A nanobody against CsbD, variant by variant

The target is general stress protein CsbD from Flavobacteriaceae.

Target sequence: MENRNKQASELFKVQGDWGKQSKALQEKYPSLTSEDVKFEAGKEADLFKRLETRLEKNRNEVIGILKTTHQACS

Starting nanobody, numbered sequentially along the chain: QVQLVESGGGMVQPGGSLRLSCAASGFDFLFATVVWVRRAPGKGPEWVSTIASLTGATNYADSVKGRFTISRDNAKNTLYLQMNSLKPEDTALYYCAALDGLEDELHWGQGTQVTVSS

Backbone model:
């Protein structure tokens, strides 16, 4: 059980190109630092928390910003 | 009610192809990193492929590289696995699983059977 949970967590790690979306976030929201917009798959909650704090927005507002950014960069 | 429902399994001859689907509902699919896992008779679970939330980055087990392709359609909340050049050793129950980034929860499907036999 414990080993399966650790193994499952490793299976969800995958490197992708976040650069276009992170640049778009910083251009629209200049107060965001490079650290604020860091992201890895599986660490969405960390990204949400940083954006909530820096932008002084709630979770739903941050989700909306990320959805808009994703669509614009697709 | 979170659901992951796999379909598209069946019996196929060696060298054949199948396309598996995994329909997602009850959570925000865009923020989920999704995997295919398979369980062959008498064996434990084996990771097959991953596709990431947001970036769409993919990775594959060495045993399926070049033969299997994972993809997702976020507008339809559906994950796919295109399986080509199938071998008897690909025979397994195939599950999708999603790490829901909004709720930080792992969701599993019930599986779809793939049987590769002469």
């Amino acid at each position: 059980m414990e080993n399966r949970n650790k193994q499952a967590s490793e299976l969800f790690k995958v490197q992708g190109d976040w650069g276009k979306q992170s640049k778009a976030l910083q251009e629209k929201y200049p107060s965001l630092t490079s650290e604020d917009v860091k992201f890895e798959a599986g660490k969405e909650a960390d990204l949400f928390k940083r954006l909530e704090t820096r932008l002084e927005k709630n979770r739903n507002e941050v989700i909306g910003i990320l959805k808009t950014t994703h669509q614009a960069c697709s | 009610q979170v659901q992951l429902v796999e379909s598209g399994g069946g019996m196929v001859q060696p060298g054949g192809s199948l396309r598996l689907s995994c329909a997602a509902s009850g959570f925000d699919f865009l923020f989920a990193t999704v995997v295919w896992v398979r369980r062959a008779p008498g064996k434990g679970p084996e990771w097959v492929s991953t596709i990431a939330s947001l970036t769409g980055a993919t990775n594959y087990a060495d045993s399926v590289k070049g033969r299997f392709t994972i993809s997702r359609d976020n507008a339809k909340n559906t994950l796919y696995l295109q399986m080509n050049s199938l071998k008897p050793e690909d025979t397994a129950l195939y599950y999708c699983a999603a790490l829901d980034g909004l709720e930080d929860e792992l969701h599993w499907g019930q599986g779809t059977q793939v049987t590769v036999s002469s």

All structures and outcomes here are computed predictions, not measurements.

The first variant, A57S+G101Y+L106Y, underperforms the starting design in silico by a wide margin. In the start, binder A57 in CDR2 grazes the target's V14–G16 loop, while in CDR3, G101 skims target E44, A45 and F48, and L106 rests on target F12. The variant cannot be placed reliably, and no single edit can be blamed. The start remains the template, the running best on which each variant is built.

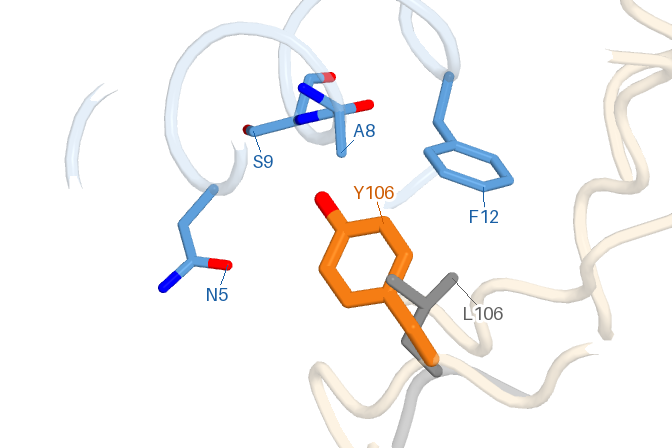
L106Y laid onto the template's pose near target N5, A8, S9 and F12, with the old side chain gray, the new one orange and target residues blue. The close-ups each come from a single predicted structure, whose polar contacts are dashed; a bond that most other predictions lack is treated as absent in the text.

With L102I, predicted affinity rises sharply. Leucine and isoleucine at this CDR3 position both lie against target F48 and I63, a hydrophobic patch formed by helical residues. The partners are the same, so the gain may come from how the beta-branched side chain fits between them. This variant becomes the template.

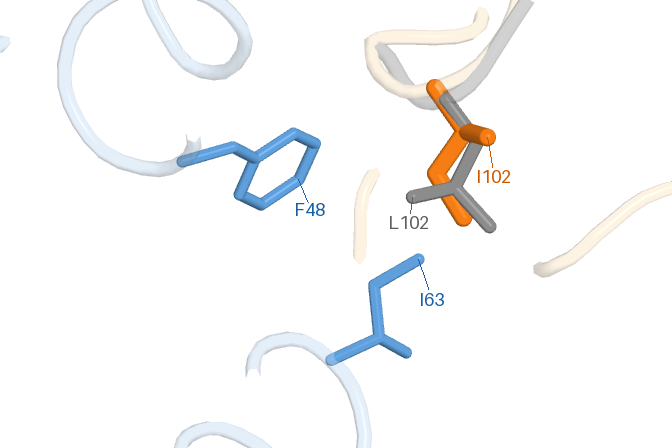
L102I beside target F48 and I63.

L106Y on its own is strongly disfavored by the calculation. The tyrosine keeps the leucine's contact with target F12 and also reaches target A8. Those contacts do not explain the drop, and the template keeps L106.

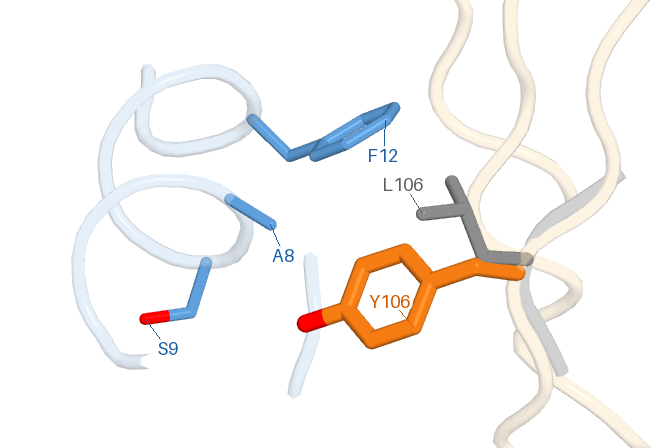
L106Y with target A8, S9 and F12.

V34M, in CDR1, reduces predicted binding. The valine only brushes target F12, and the methionine has no lasting contact with the target. Binder L106 also loses its hold on F12, which suggests that the longer side chain acts indirectly, by shifting its neighbors. The edit is dropped.

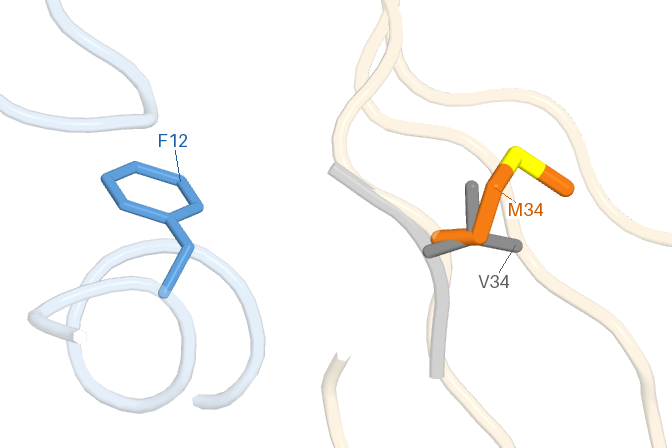
V34M near target F12.

D28E+V34F+D104E outperforms the template in silico. Binder E28 preserves the salt bridge to target K67, and F34 is as marginal to target F12 as the valine was. The new contact comes from binder E104, which reaches target A45 where the shorter aspartate had no steady partner. That extra methylene may help, but the credit cannot be divided among the edits. All three are carried forward.

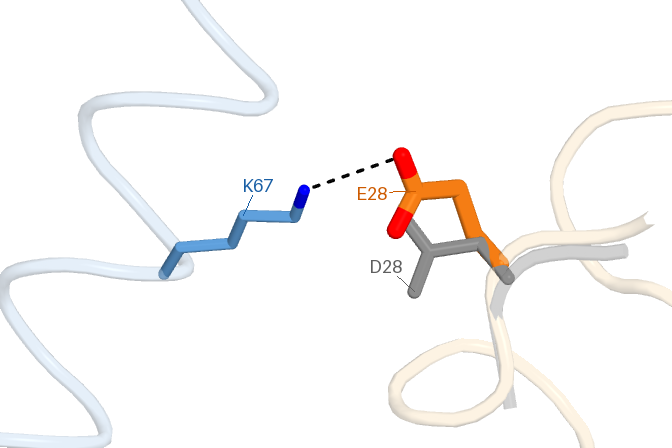
D28E opposite target K67.

Predicted affinity falls steeply with A98L. Both alanine and leucine at this CDR3 position make only glancing contact with target F12, so the interface offers no clear reason. Perhaps leucine crowds the base of the loop. A98 stays.

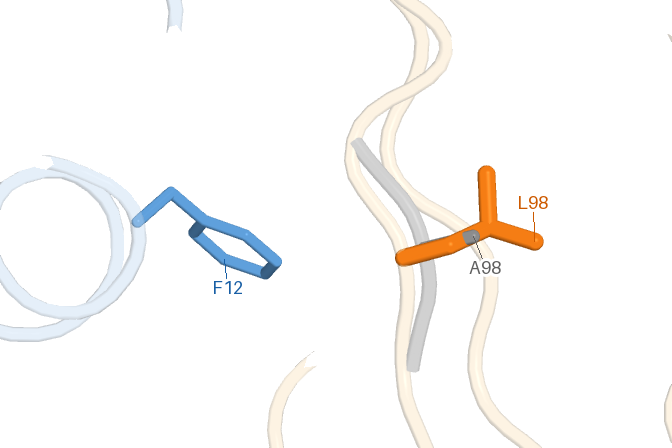
A98L near target F12.

For F31R+A52I+A97V, predicted binding is greatly reduced. In the template, binder F31 nestles among target F48, I63, L66 and K67, whereas A52 just reaches target V14 and A41, and A97 skims target F12. The variant has no dependable pose and is set aside. An arginine in a hydrophobic patch beside a lysine is a plausible liability, though the two enlarged alanines could matter too.

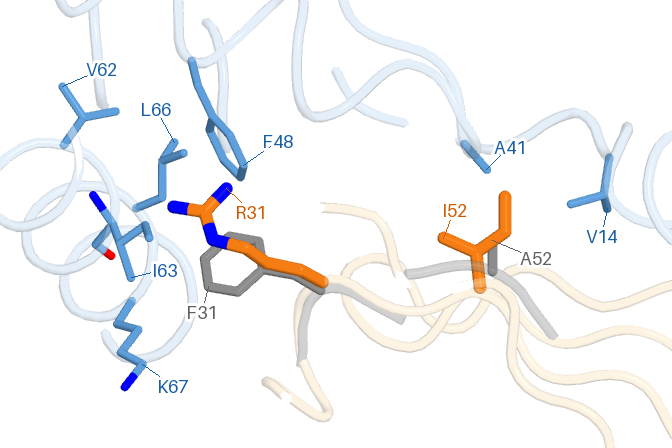
F31R and A52I laid onto the template's pose, with target V14, A41, F48, I63, L66 and K67.

The calculation disfavors I102R. The arginine still touches target I63 and adds a hydrogen bond to target N60, but it gives up the isoleucine's contact with target F48. The polar bond apparently does not repay the lost hydrophobic fit, and I102 is retained.

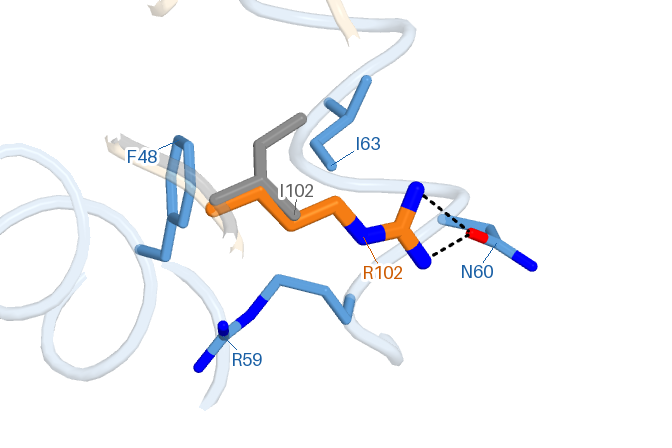
I102R among target F48, R59, N60 and I63.

V35S+S53A+T58E underperforms badly in silico. Binder V35 sits against target L11 and F12; serine keeps the F12 contact and hydrogen-bonds to the L11 backbone. Binder A53 touches target E44 but loses the serine's hydrogen bond to it, and position 58 stays at the fringe of target V14. Nearby, binder T50 moves its hydrogen bond from the backbone of target L11 to that of K13, and both T50 and binder W47 now lean on K13. The lost E44 bond and this rearrangement are both possible causes. None of the edits is kept.

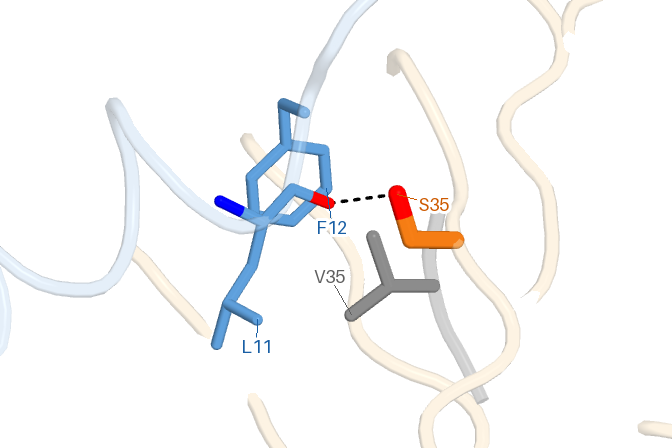
V35S with target L11 and F12.

With V35M+A57T+A97Y, predicted affinity falls a long way. Each edit adds bulk: at binder V35 against target L11 and F12, at A57 beside the target's V14–G16 loop, and at A97 on the edge of target F12. Crowding is a reasonable guess, but there is no trustworthy pose to check it against. The template stands.

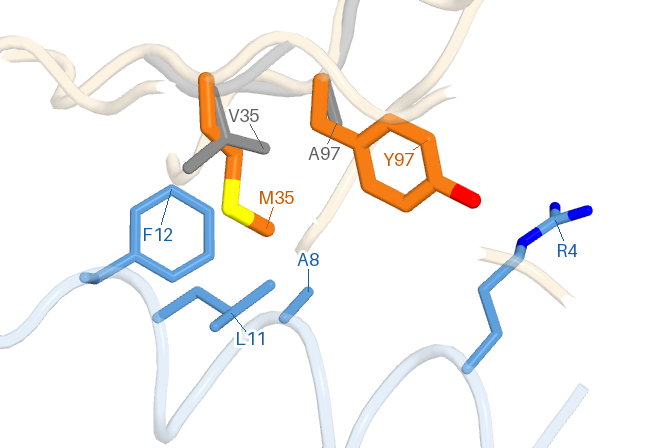
V35M and A97Y laid onto the template's pose, near target R4, A8, L11 and F12.

G101M reduces predicted binding. The methionine turns glycine's faint contacts with target E44, A45 and F48 into real packing against E44, and binder T55 and N59 pick up target F39 and V14, respectively. However, binder L54 loses its backbone hydrogen bond to target Q21, T55 leaves target W18, and E104 leaves target A45. Filling this space seems to displace the binder, so the glycine stays.

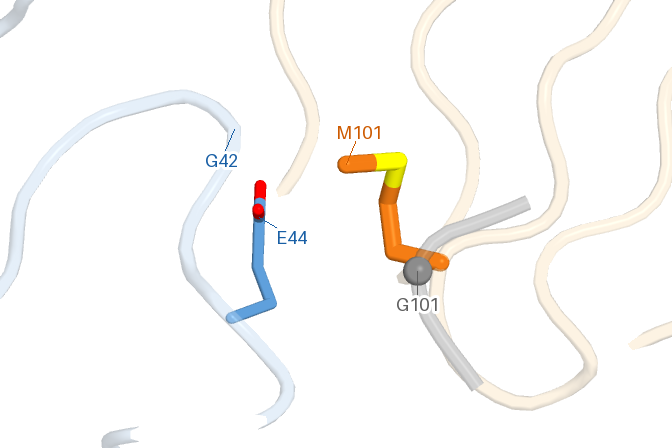
G101M beside target G42 and E44.

A52W is heavily disfavored by the calculation. The alanine in CDR2 lightly touches target V14 and A41, and with tryptophan no convincing complex emerges. There is probably too little room for an indole ring, since a light contact need not mean an empty pocket. The template keeps A52.

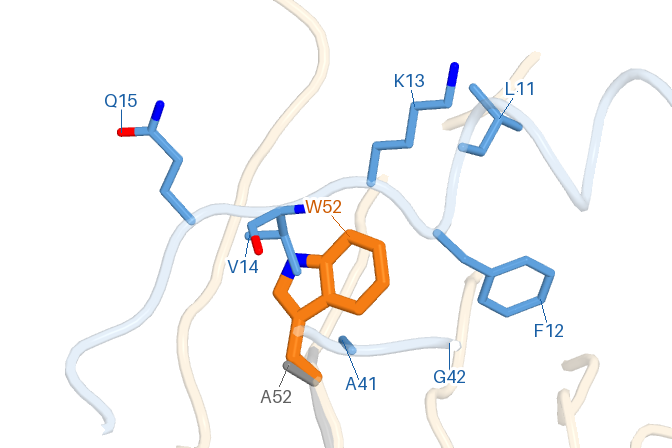
A52W laid onto the template's pose, with target L11 through Q15, A41 and G42.

Taken alone, A57T underperforms in silico. Threonine settles against target G16, which alanine only grazed along with V14 and Q15, while binder T55 loses its own contact with G16. The two threonines appear to compete for one spot on the loop, and the edit is not kept.

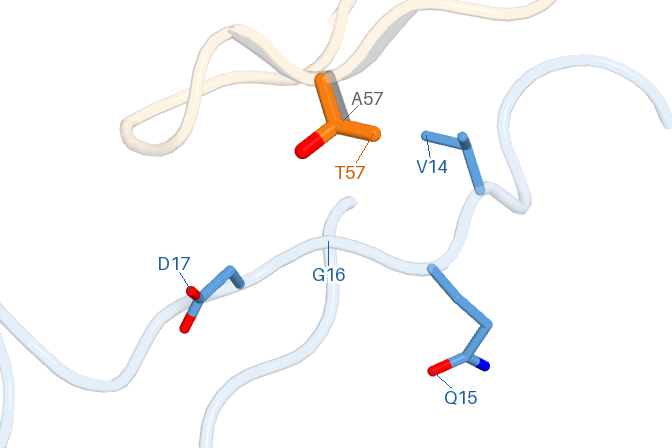
A57T along target V14, Q15, G16 and D17.

Predicted binding is much reduced by L30I+F31Y+I102L. In the template, binder L30 lies on target K67 and H70, and F31 and I102 share target F48 and I63. The variant's placement is too uncertain for its contacts to be read. I102L undoes an earlier large gain and likely contributes, while the effects of the two CDR1 edits cannot be separated. The template is unchanged.

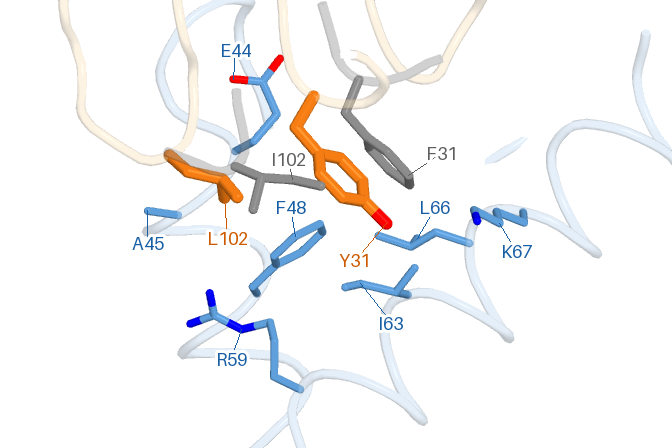
F31Y and I102L with target F48, I63, L66, K67 and nearby residues.

T50N+A52D+S53D sends predicted affinity far below the template's. Binder T50 normally hydrogen-bonds to the backbone of target L11 and touches target F12 and V14, A52 sits near target A41, and S53 hydrogen-bonds to target E44. Two new carboxylates near that glutamate could well be repelled, but the variant gives no reliable pose to show it. It is discarded.

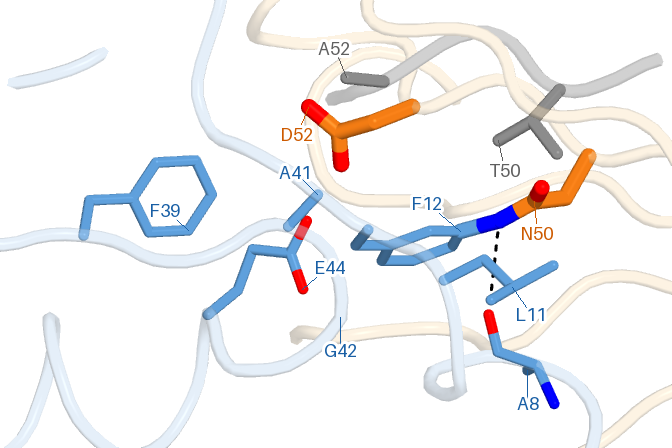
T50N and A52D near target L11, F12, F39, A41 and E44.

S53K underperforms severely in silico. Although lysine complements the charge of target E44, the serine's hydrogen-bond partner, no well-defined complex is predicted. The site seems to need a short hydrogen-bonding group more than an opposite charge, and S53 remains.

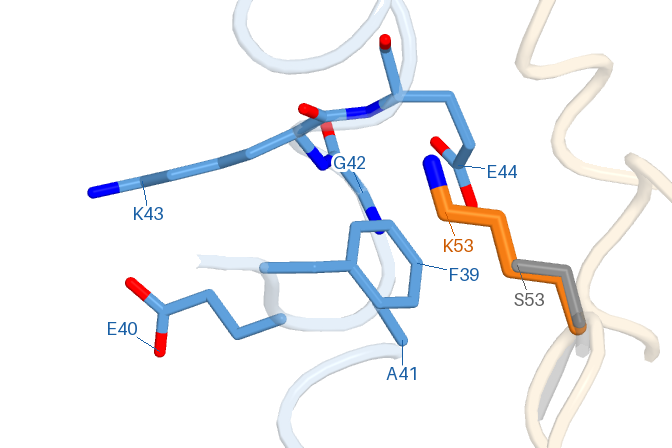
S53K laid onto the template's pose, beside target F39 through E44.

With I102Y, predicted affinity falls. Tyrosine keeps the contacts with target F48 and I63 and extends to target R59, so lost partners are not the explanation. As the leucine and arginine variants also suggest, this patch seems to prefer isoleucine's compact, branched shape, which the template retains.

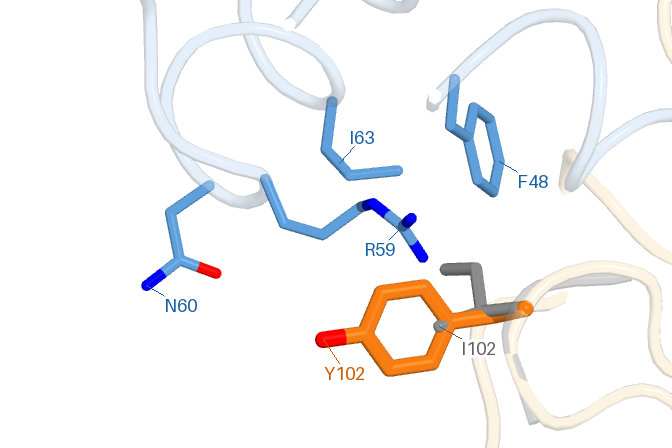
I102Y among target F48, R59, N60 and I63.

L106Y, made on the current template, improves predicted binding. Here the leucine touches target N5 and F12, and the tyrosine touches target A8 and F12. The same edit, with the same tyrosine contacts, was strongly disfavored before D28E+V34F+D104E came in. Those edits may position CDR3 to accommodate the ring, though the contacts do not show how. Y106 is carried forward.

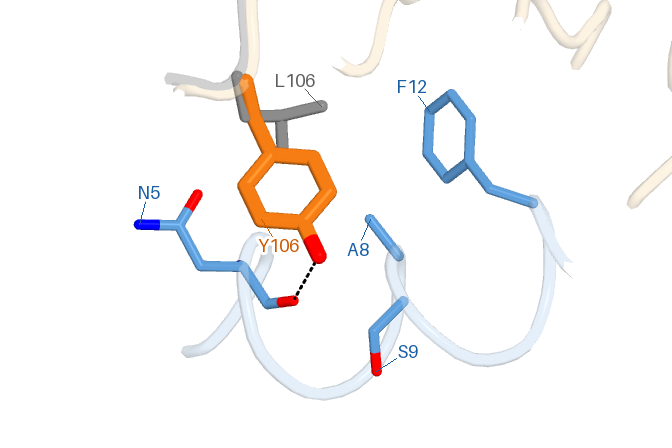
L106Y with target N5, A8, S9 and F12.

The best design overall is the start with D28E+V34F+L102I+D104E+L106Y. It far outperforms the start in silico, and its interface is predicted with confidence.

Final sequence: QVQLVESGGGMVQPGGSLRLSCAASGFEFLFATFVWVRRAPGKGPEWVSTIASLTGATNYADSVKGRFTISRDNAKNTLYLQMNSLKPEDTALYYCAALDGIEEEYHWGQGTQVTVSS

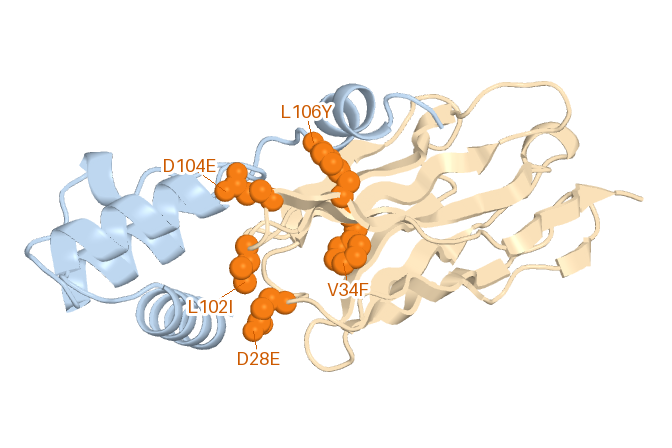
The whole final complex, with the target pale blue, the binder pale orange and the side chains that differ from the start as orange spheres.

The predictions favor a binder that covers two hydrophobic areas of CsbD. Target F48 and I63 take binder F31 and I102, with isoleucine preferred over leucine, tyrosine and arginine at 102. Target L11 and F12 are enclosed by binder T33, V35, W47, T50, L99 and Y106, although that tyrosine is favored only in the background carrying E28, F34 and E104.

Around these areas, the modelled interface uses an acid at binder 28 for target K67, a leucine at 30 against target K67 and H70, and E104 against target A45. Binder L54 and T55 cover target W18, and small hydroxyl side chains at 50 and 53 hydrogen-bond to the target's L11 backbone and E44, respectively.

The calculation disfavors the larger side chains tried singly at binder A52, A57, A98 and G101, as well as methionine at 34 and long, positively charged residues at 53 and 102. An added contact often comes with a loss elsewhere, so each edit is best judged across the whole interface, and judged again when the template changes.